Target, the ATP-dependent Clp protease adapter ClpS from unclassified Phyllobacteriaceae: MSQQTTVTPRTKVKAKVERPKLWKVILLNDDFTPREFVVVVLKTVFRMNQARAYSVMMTAHQKGACVIAVFTKDVADTKAKEATELGKSKGYPLFFTTEPEE
Starting binder, a minibinder of 72 residues: QEEALSPRERRRRKLRRKLRAEAAKLEVYEFAERQAREKGKSPEEVRHIARKREQVARLLERAARKYREVAQ

The predicted pose of the binder on its target:
Amino acid sequence: MSQQTTVTPRTKVKAKVERPKLWKVILLNDDFTPREFVVVVLKTVFRMNQARAYSVMMTAHQKGACVIAVFTKDVADTKAKEATELGKSKGYPLFFTTEPEE
Amino acid sequence: QEEALSPRERRRRKLRRKLRAEAAKLEVYEFAERQAREKGKSPEEVRHIARKREQVARLLERAARKYREVAQ
């Protein structure tokens, strides 16, 4: 005997549902930014813990790039710019970019 | 309507994003190269950054050329 309550279909109507497209934030490898600084940026801007930030940094180092997060467009662009500017403030060519998901 | 972008317009927008990304990447490398010189980094370090900057500059030129070919 099922105890689940099934939601009754709504009278449908038009469904102009617009969902914001999600955007990937991508960390690109460079040979100049110290690894510990990359980890700090990932922890502070993207709120990663130490283990995750280290893993992401190593993936970018080994594969050239790593998709590190997905957000709505405005948030993704803002965070990528913030992280890139942190590296720039120290003279590093640290670069985060965004691309649409899918 | 506005949602119905042609394949040409979708390609044009994709190239524009790539163009802007390469331009932004070039700026960070140009700044890093300048900082390396000001901080007295070795000539080998400065040359290494410069080679990467030149690589990005070439990618930017390629992207700009492709964008012009599909724009219009």

ClpS is an adapter that delivers certain substrate proteins to the Clp protease. The surface considered here is mixed. Its greasy part is formed by the target's Trp23, Leu28, Phe32, Pro93, Leu94, Phe95 and Pro100. Around these lie acidic residues, Glu18, Asp30 and Asp31, and basic ones, Lys88 and Lys90. Much of the site is loop, notably the stretch from Gly91 to Phe95, where backbone groups as well as side chains can be reached.

The starting binder met this surface mainly with its first helix. Arg17 lay against the target's Trp23 and Pro100, Ala24 against Phe95, and Lys25 against Leu28 and Phe95. Further along, Val28, Tyr29 and Ala32 all touched Pro93, with Tyr29 also reaching Phe32. Phe31 contacted Lys88 and Gly91, Gln35 contacted Gly91, and Lys39 hydrogen-bonded to the backbone of Lys90. The second helix supplied His48, Ile49 and Lys52, all gathered around the target's Phe32.

Both the structures and the effects described below were computed, the effects by scoring predicted complexes at their interface; nothing was measured. Each design was compared with the best one so far, called the reference, which at first was the starting binder.

The first design combined two changes, Y29S and H48V. In the reference, Tyr29 on helix 1 lay against the target's Phe32 and Pro93, while His48 on helix 2 touched the same Phe32 from another part of the binder. The double change was expected to reduce affinity greatly, so the reference stood. The model no longer placed the binder with confidence, leaving no contacts to interpret. A likely factor is the loss of aromatic surface at position 29, since serine is small and polar, but the pair cannot be separated here.

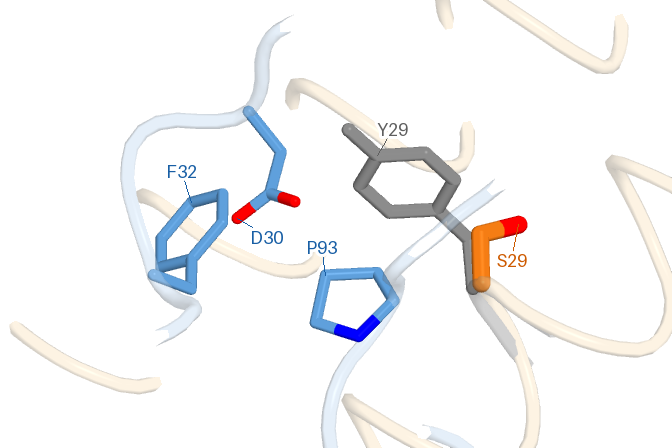
Y29S with the target's Asp30, Phe32 and Pro93; the old side chain is gray, the new one orange and the target's residues blue, with the variant laid onto the earlier design's pose. Dashes in these pictures mark polar contacts in a single prediction; the discussion ignores those that don't recur across predictions.

The next design carried A32D. Ala32 sat on helix 1 with its small methyl group against the target's Pro93. By the score, the aspartate design was far inferior, and the reference was kept. Again the predicted placement was too uncertain to yield contacts. The probable reason is polarity: aspartate brings a negative charge to a spot where the alanine had met a nonpolar proline.

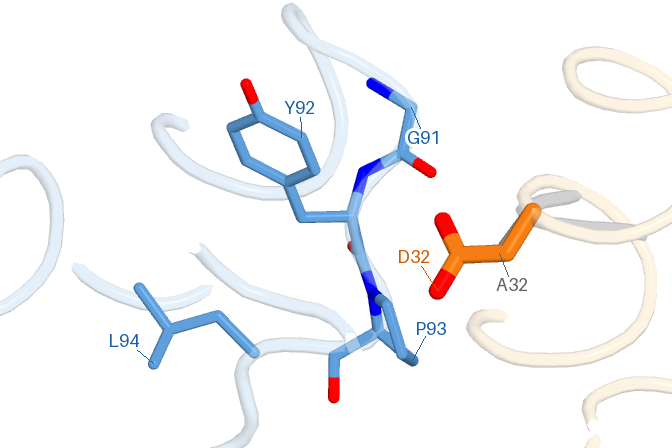
A32D near the target's Gly91, Tyr92, Pro93 and Leu94, with the variant laid onto the earlier design's pose.

V28M came next, also on helix 1. Val28 touched the target's Pro93, so the change exchanged a compact, branched hydrophobic side chain for a longer, more flexible one. Affinity was expected to fall sharply, and the reference remained in place. No dependable arrangement emerged for the methionine design. Since both residues are hydrophobic, loss of greasy character is not the explanation; the difference in shape may matter, but no contacts are available to show it.

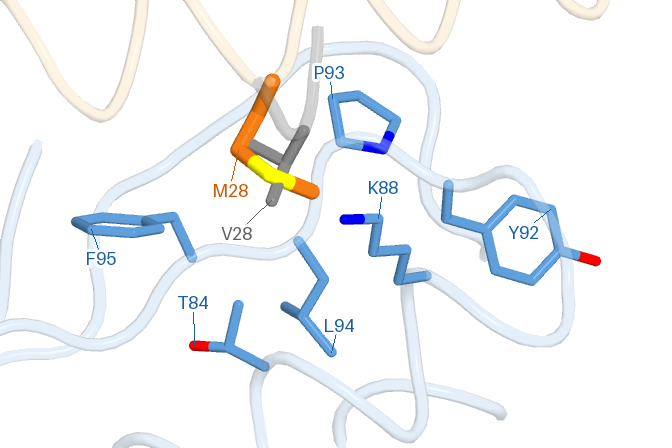
V28M near the target's Thr84, Lys88, Tyr92, Pro93, Leu94 and Phe95.

On helix 2, I49L altered a residue that rested against the target's Phe32. Isoleucine and leucine have the same atoms in a different branching pattern, making this a subtle test of shape. The leucine design was nevertheless far inferior by the score and was not carried forward. Its position on the target could not be predicted with confidence. Nothing in the contacts explains so large an effect from so small a change.

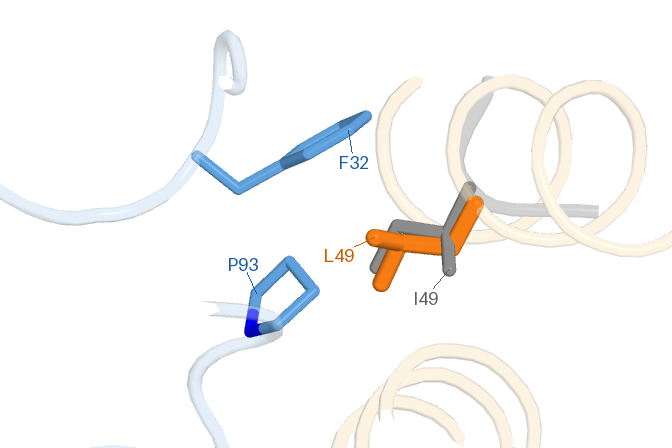
I49L beside the target's Phe32 and Pro93, with the variant laid onto the earlier design's pose.

K25R replaced one positively charged side chain with another. Lys25, on helix 1, lay along the target's Leu28 and Phe95, using its carbon chain against two hydrophobic residues. This change was expected to enhance affinity greatly, and the arginine design became the new reference. Arg25 kept both contacts. Elsewhere, Val28 gained contact with the target's Phe95, while Phe31 lost its contact with Gly91 and retained the one with Lys88. A plausible reason for the gain is that arginine keeps the positive charge but ends in a broad, flat group well suited to lying against an aromatic ring.

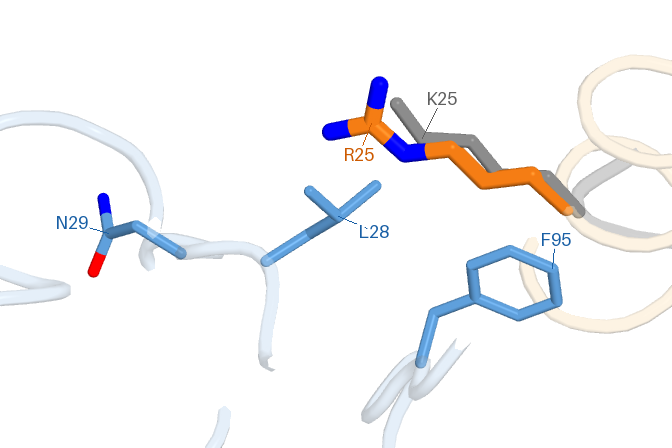
K25R near the target's Leu28, Asn29 and Phe95.

Starting from that reference, a design joined R17P and F31E, both on helix 1. Arg17 had covered the target's Trp23 and Pro100; Phe31 had rested against Lys88. The combination was far inferior by the score, and the reference was retained. The binder moved on the target, and neither new residue held a steady contact. Val28 also lost Phe95, and the salt bridge between the binder's Lys52 and the target's Asp31 disappeared. Proline is poorly tolerated within helices, which may have contributed, but the two changes were never tested apart. A glutamate facing the target's Lys88 might have looked attractive on charge alone, yet no such contact appeared in the shifted pose.

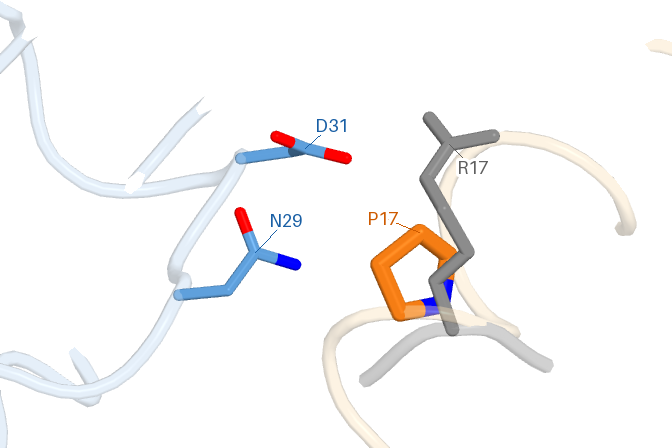
R17P near the target's Asn29 and Asp31, with the old binder laid onto the new pose.

R25Y returned to the position that had just been altered. Arg25 was in contact with the target's Leu28 and Phe95, and tyrosine would retain a flat surface while giving up the charge. Affinity was expected to drop heavily, so Arg25 stayed. The tyrosine design gave no reliable placement. An aromatic ring alone evidently did not substitute for arginine in the prediction; the missing positive charge is one possible reason.

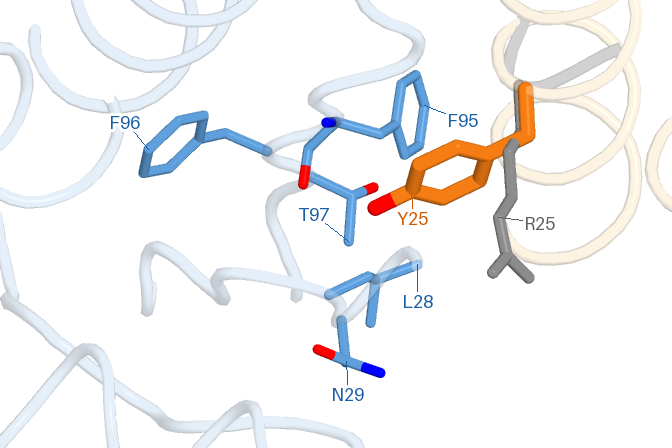
R25Y near the target's Leu28, Asn29, Phe95, Phe96 and Thr97, with the variant laid onto the earlier design's pose.

A32F then placed a large aromatic side chain where Ala32 made its modest contact with the target's Pro93. The result was essentially level with the reference, which was kept. Phe32 of the binder touched the target's own Phe32, along with Gly91 and Pro93, but Gln35 lost its contact with Gly91. The added hydrophobic contact may have been offset by that loss. More contact, in this case, was not expected to mean tighter binding.

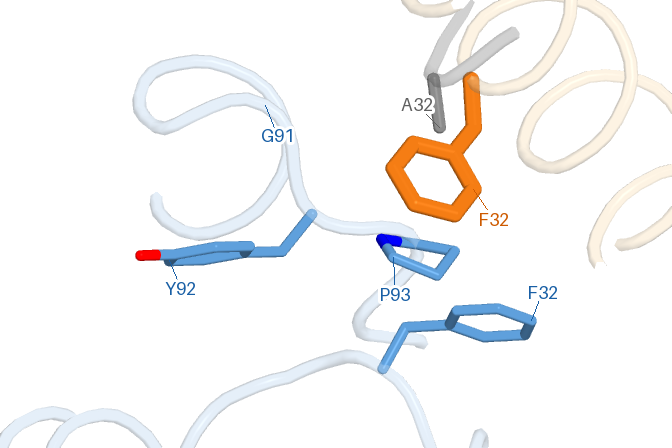
A32F with the target's Phe32, Gly91, Tyr92 and Pro93.

I49P tested the helix 2 position again. Ile49 still sat against the target's Phe32, and proline would replace its branched chain with a compact ring tied to the backbone. By the score this design was far inferior, and Ile49 was retained. The predicted complex lacked a trustworthy pose. Proline's poor fit within a helix offers a likely reason, although it would not account for the earlier failure of leucine here.

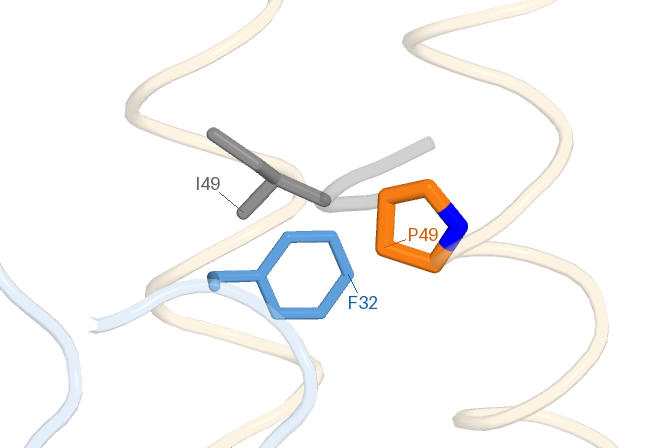
I49P beside the target's Phe32.

A21Y enlarged a small residue on helix 1. Ala21 made only slight contact with the target's Phe95 and Thr97, so there seemed to be room for a side chain to do more. The change was expected to reduce affinity severely and was not adopted. No settled pose was found. Tyrosine is much bulkier than alanine, and crowding is a reasonable suspicion, though it cannot be confirmed from the contacts.

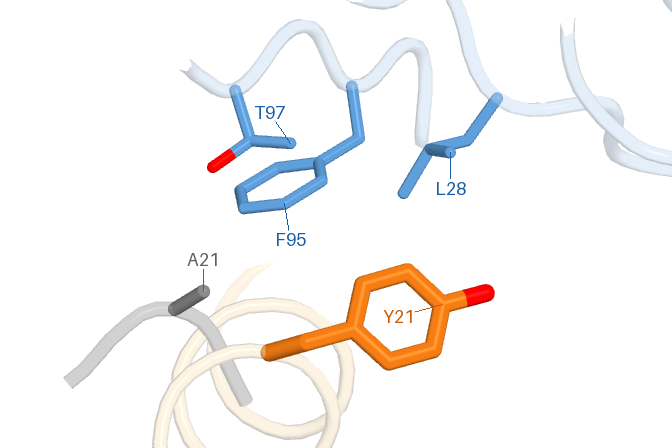
A21Y near the target's Leu28, Phe95 and Thr97.

Y29M revisited the tyrosine that touched the target's Phe32 and Pro93, this time as a single change. Methionine is sizeable and hydrophobic but has no ring. The design was far inferior by the score, leaving Tyr29 in the reference. Once more the binder could not be placed confidently. The result suggests that bulk and greasiness were not enough, and that the aromatic ring itself was useful beside a phenylalanine and a proline.

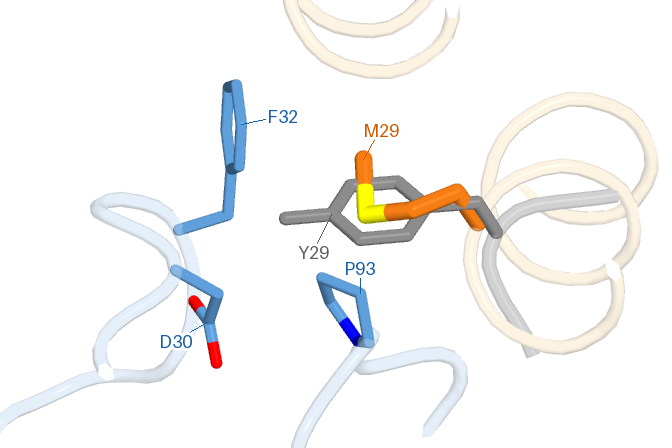
Y29M near the target's Asp30, Phe32 and Pro93.

The following design paired E3Y with F31A. Glu3, in a loop near the start of the chain, had no steady contact with the target. Phe31, on helix 1, lay against the target's Lys88. Together the changes were superior by the score, a plain gain, and this design became the reference. Tyr3 still made no steady contact, and Ala31 kept the one to Lys88. Gln35 now formed side-chain hydrogen bonds to the backbone of the target's Lys88 and Gly91. The smaller residue at 31 may have given Gln35 more freedom to do so, but the gain belongs to the pair, since neither change was tested alone.

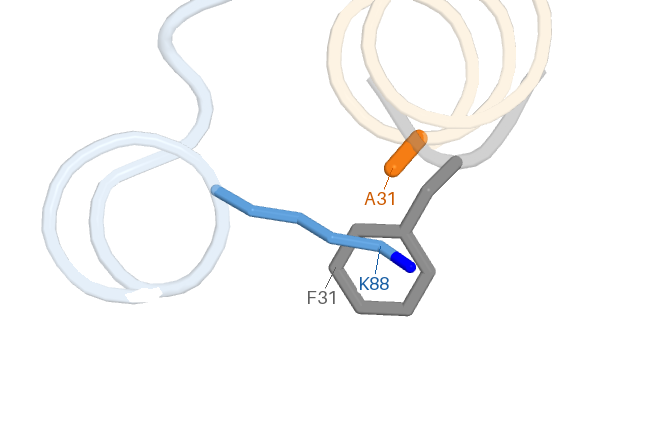
F31A beside the target's Lys88.

A24Q lengthened another helix 1 residue. Ala24 touched the target's Phe95, and glutamine would add a polar end. The design was predicted to bind about as well as the reference, which was left unchanged. Gln24 preserved the contact with Phe95. Lys39 gained a hydrogen bond to the backbone of the target's Lys90, while Lys52 lost its salt bridge with Asp31. These opposing shifts may have balanced.

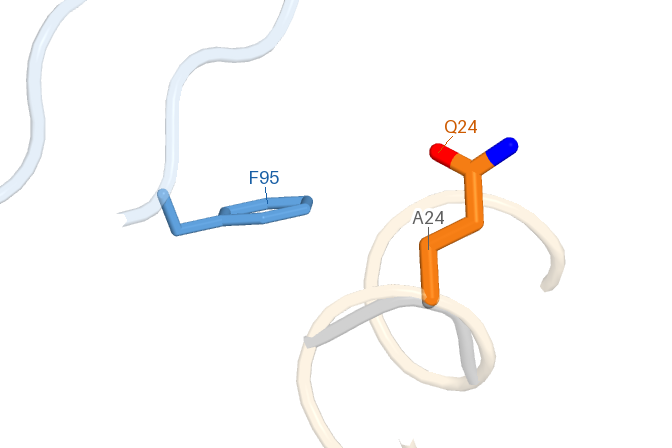
A24Q beside the target's Phe95.

H48F, on helix 2, exchanged one aromatic side chain for another that is more hydrophobic. His48 had been in contact with the target's Phe32, where a second phenylalanine might seem a natural partner. Affinity was instead expected to fall steeply, and His48 was kept. The model gave no secure pose, and the contacts do not reveal why.

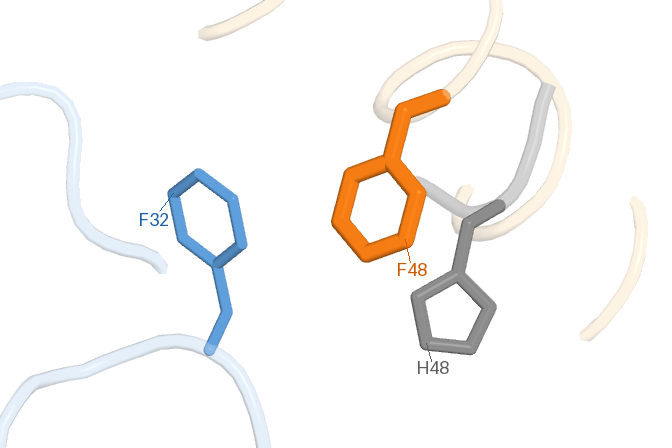
H48F beside the target's Phe32.

A further design combined E2D with R25S. Glu2, in the loop near the start of the chain, had no steady target contact, whereas Arg25 covered the target's Leu28 and Phe95. The pair was far inferior by the score and was set aside. Neither residue could be assigned a reliable position at the interface. Serine lacks both the length and the charge of arginine, a likely contributor, although E2D was not separated from it.

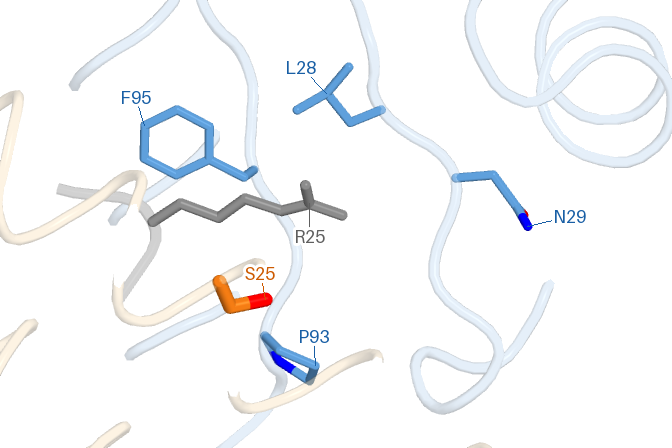
R25S near the target's Leu28, Asn29, Pro93 and Phe95.

A32F was then tried again, now with R51A. Ala32 touched the target's Pro93, and Arg51 on helix 2 had no steady contact. The combination was expected to leave affinity nearly unchanged, so it did not replace the reference. Phe32 of the binder reached the target's Phe32, Gly91, Tyr92 and Pro93, and Ala51 remained without a steady contact. Gln35, however, lost both its contact with Gly91 and its hydrogen bond to that residue's backbone. As before, the larger aromatic surface may have been paid for by the loss at Gln35.

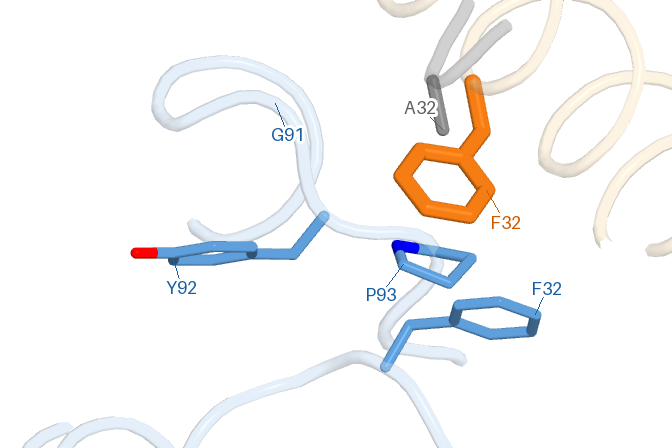
A32F with the target's Phe32, Gly91, Tyr92 and Pro93.

The best design overall was therefore the one carrying K25R, E3Y and F31A, predicted to be far superior to the starting binder: QEYALSPRERRRRKLRRKLRAEAARLEVYEAAERQAREKGKSPEEVRHIARKREQVARLLERAARKYREVAQ

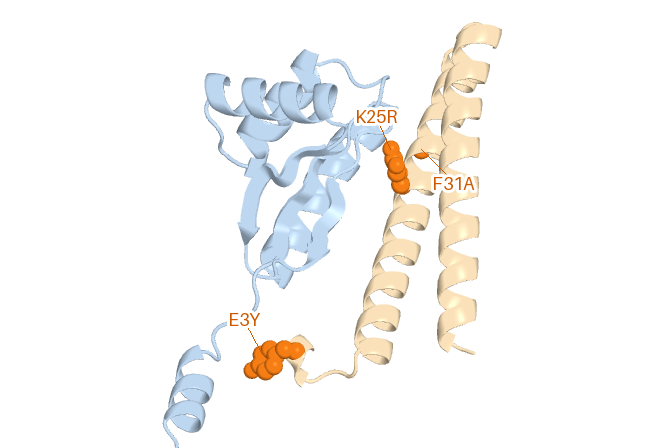
The whole final complex, with the target pale blue, the binder pale orange and the side chains that differ from the start shown as orange spheres.

Taken together, the predictions favor a binder whose first helix covers the target's hydrophobic strip while keeping selected polar contacts at its edge. Position 25 favors arginine, which lies against Leu28 and Phe95; lysine was weaker, tyrosine failed, and serine failed in a paired change. Position 29 favors tyrosine against Phe32 and Pro93, with methionine a poor replacement. Position 28 favors valine over methionine. At position 32, a small or aromatic nonpolar residue is tolerated beside Pro93, but aspartate is not.

Small residues also have a place. Alanine is preferred to tyrosine at position 21, while position 24 accepts alanine or glutamine near Phe95. Alanine at 31 accompanied an improvement and new hydrogen bonds from Gln35 to the backbone of Lys88 and Gly91, though E3Y came with it. Those bonds seem worth protecting when neighboring residues are enlarged.

On helix 2, the predictions favor keeping His48 and Ile49 against Phe32: phenylalanine failed at 48, and both leucine and proline failed at 49. Lys52 adds a salt bridge with Asp31. Arg17 covers Trp23 and Pro100, but its own importance remains unsettled because R17P was tested only alongside F31E. The main things to avoid are a negative charge against Pro93, proline within the contacting helices, and the assumption that a larger side chain or an extra contact must improve binding.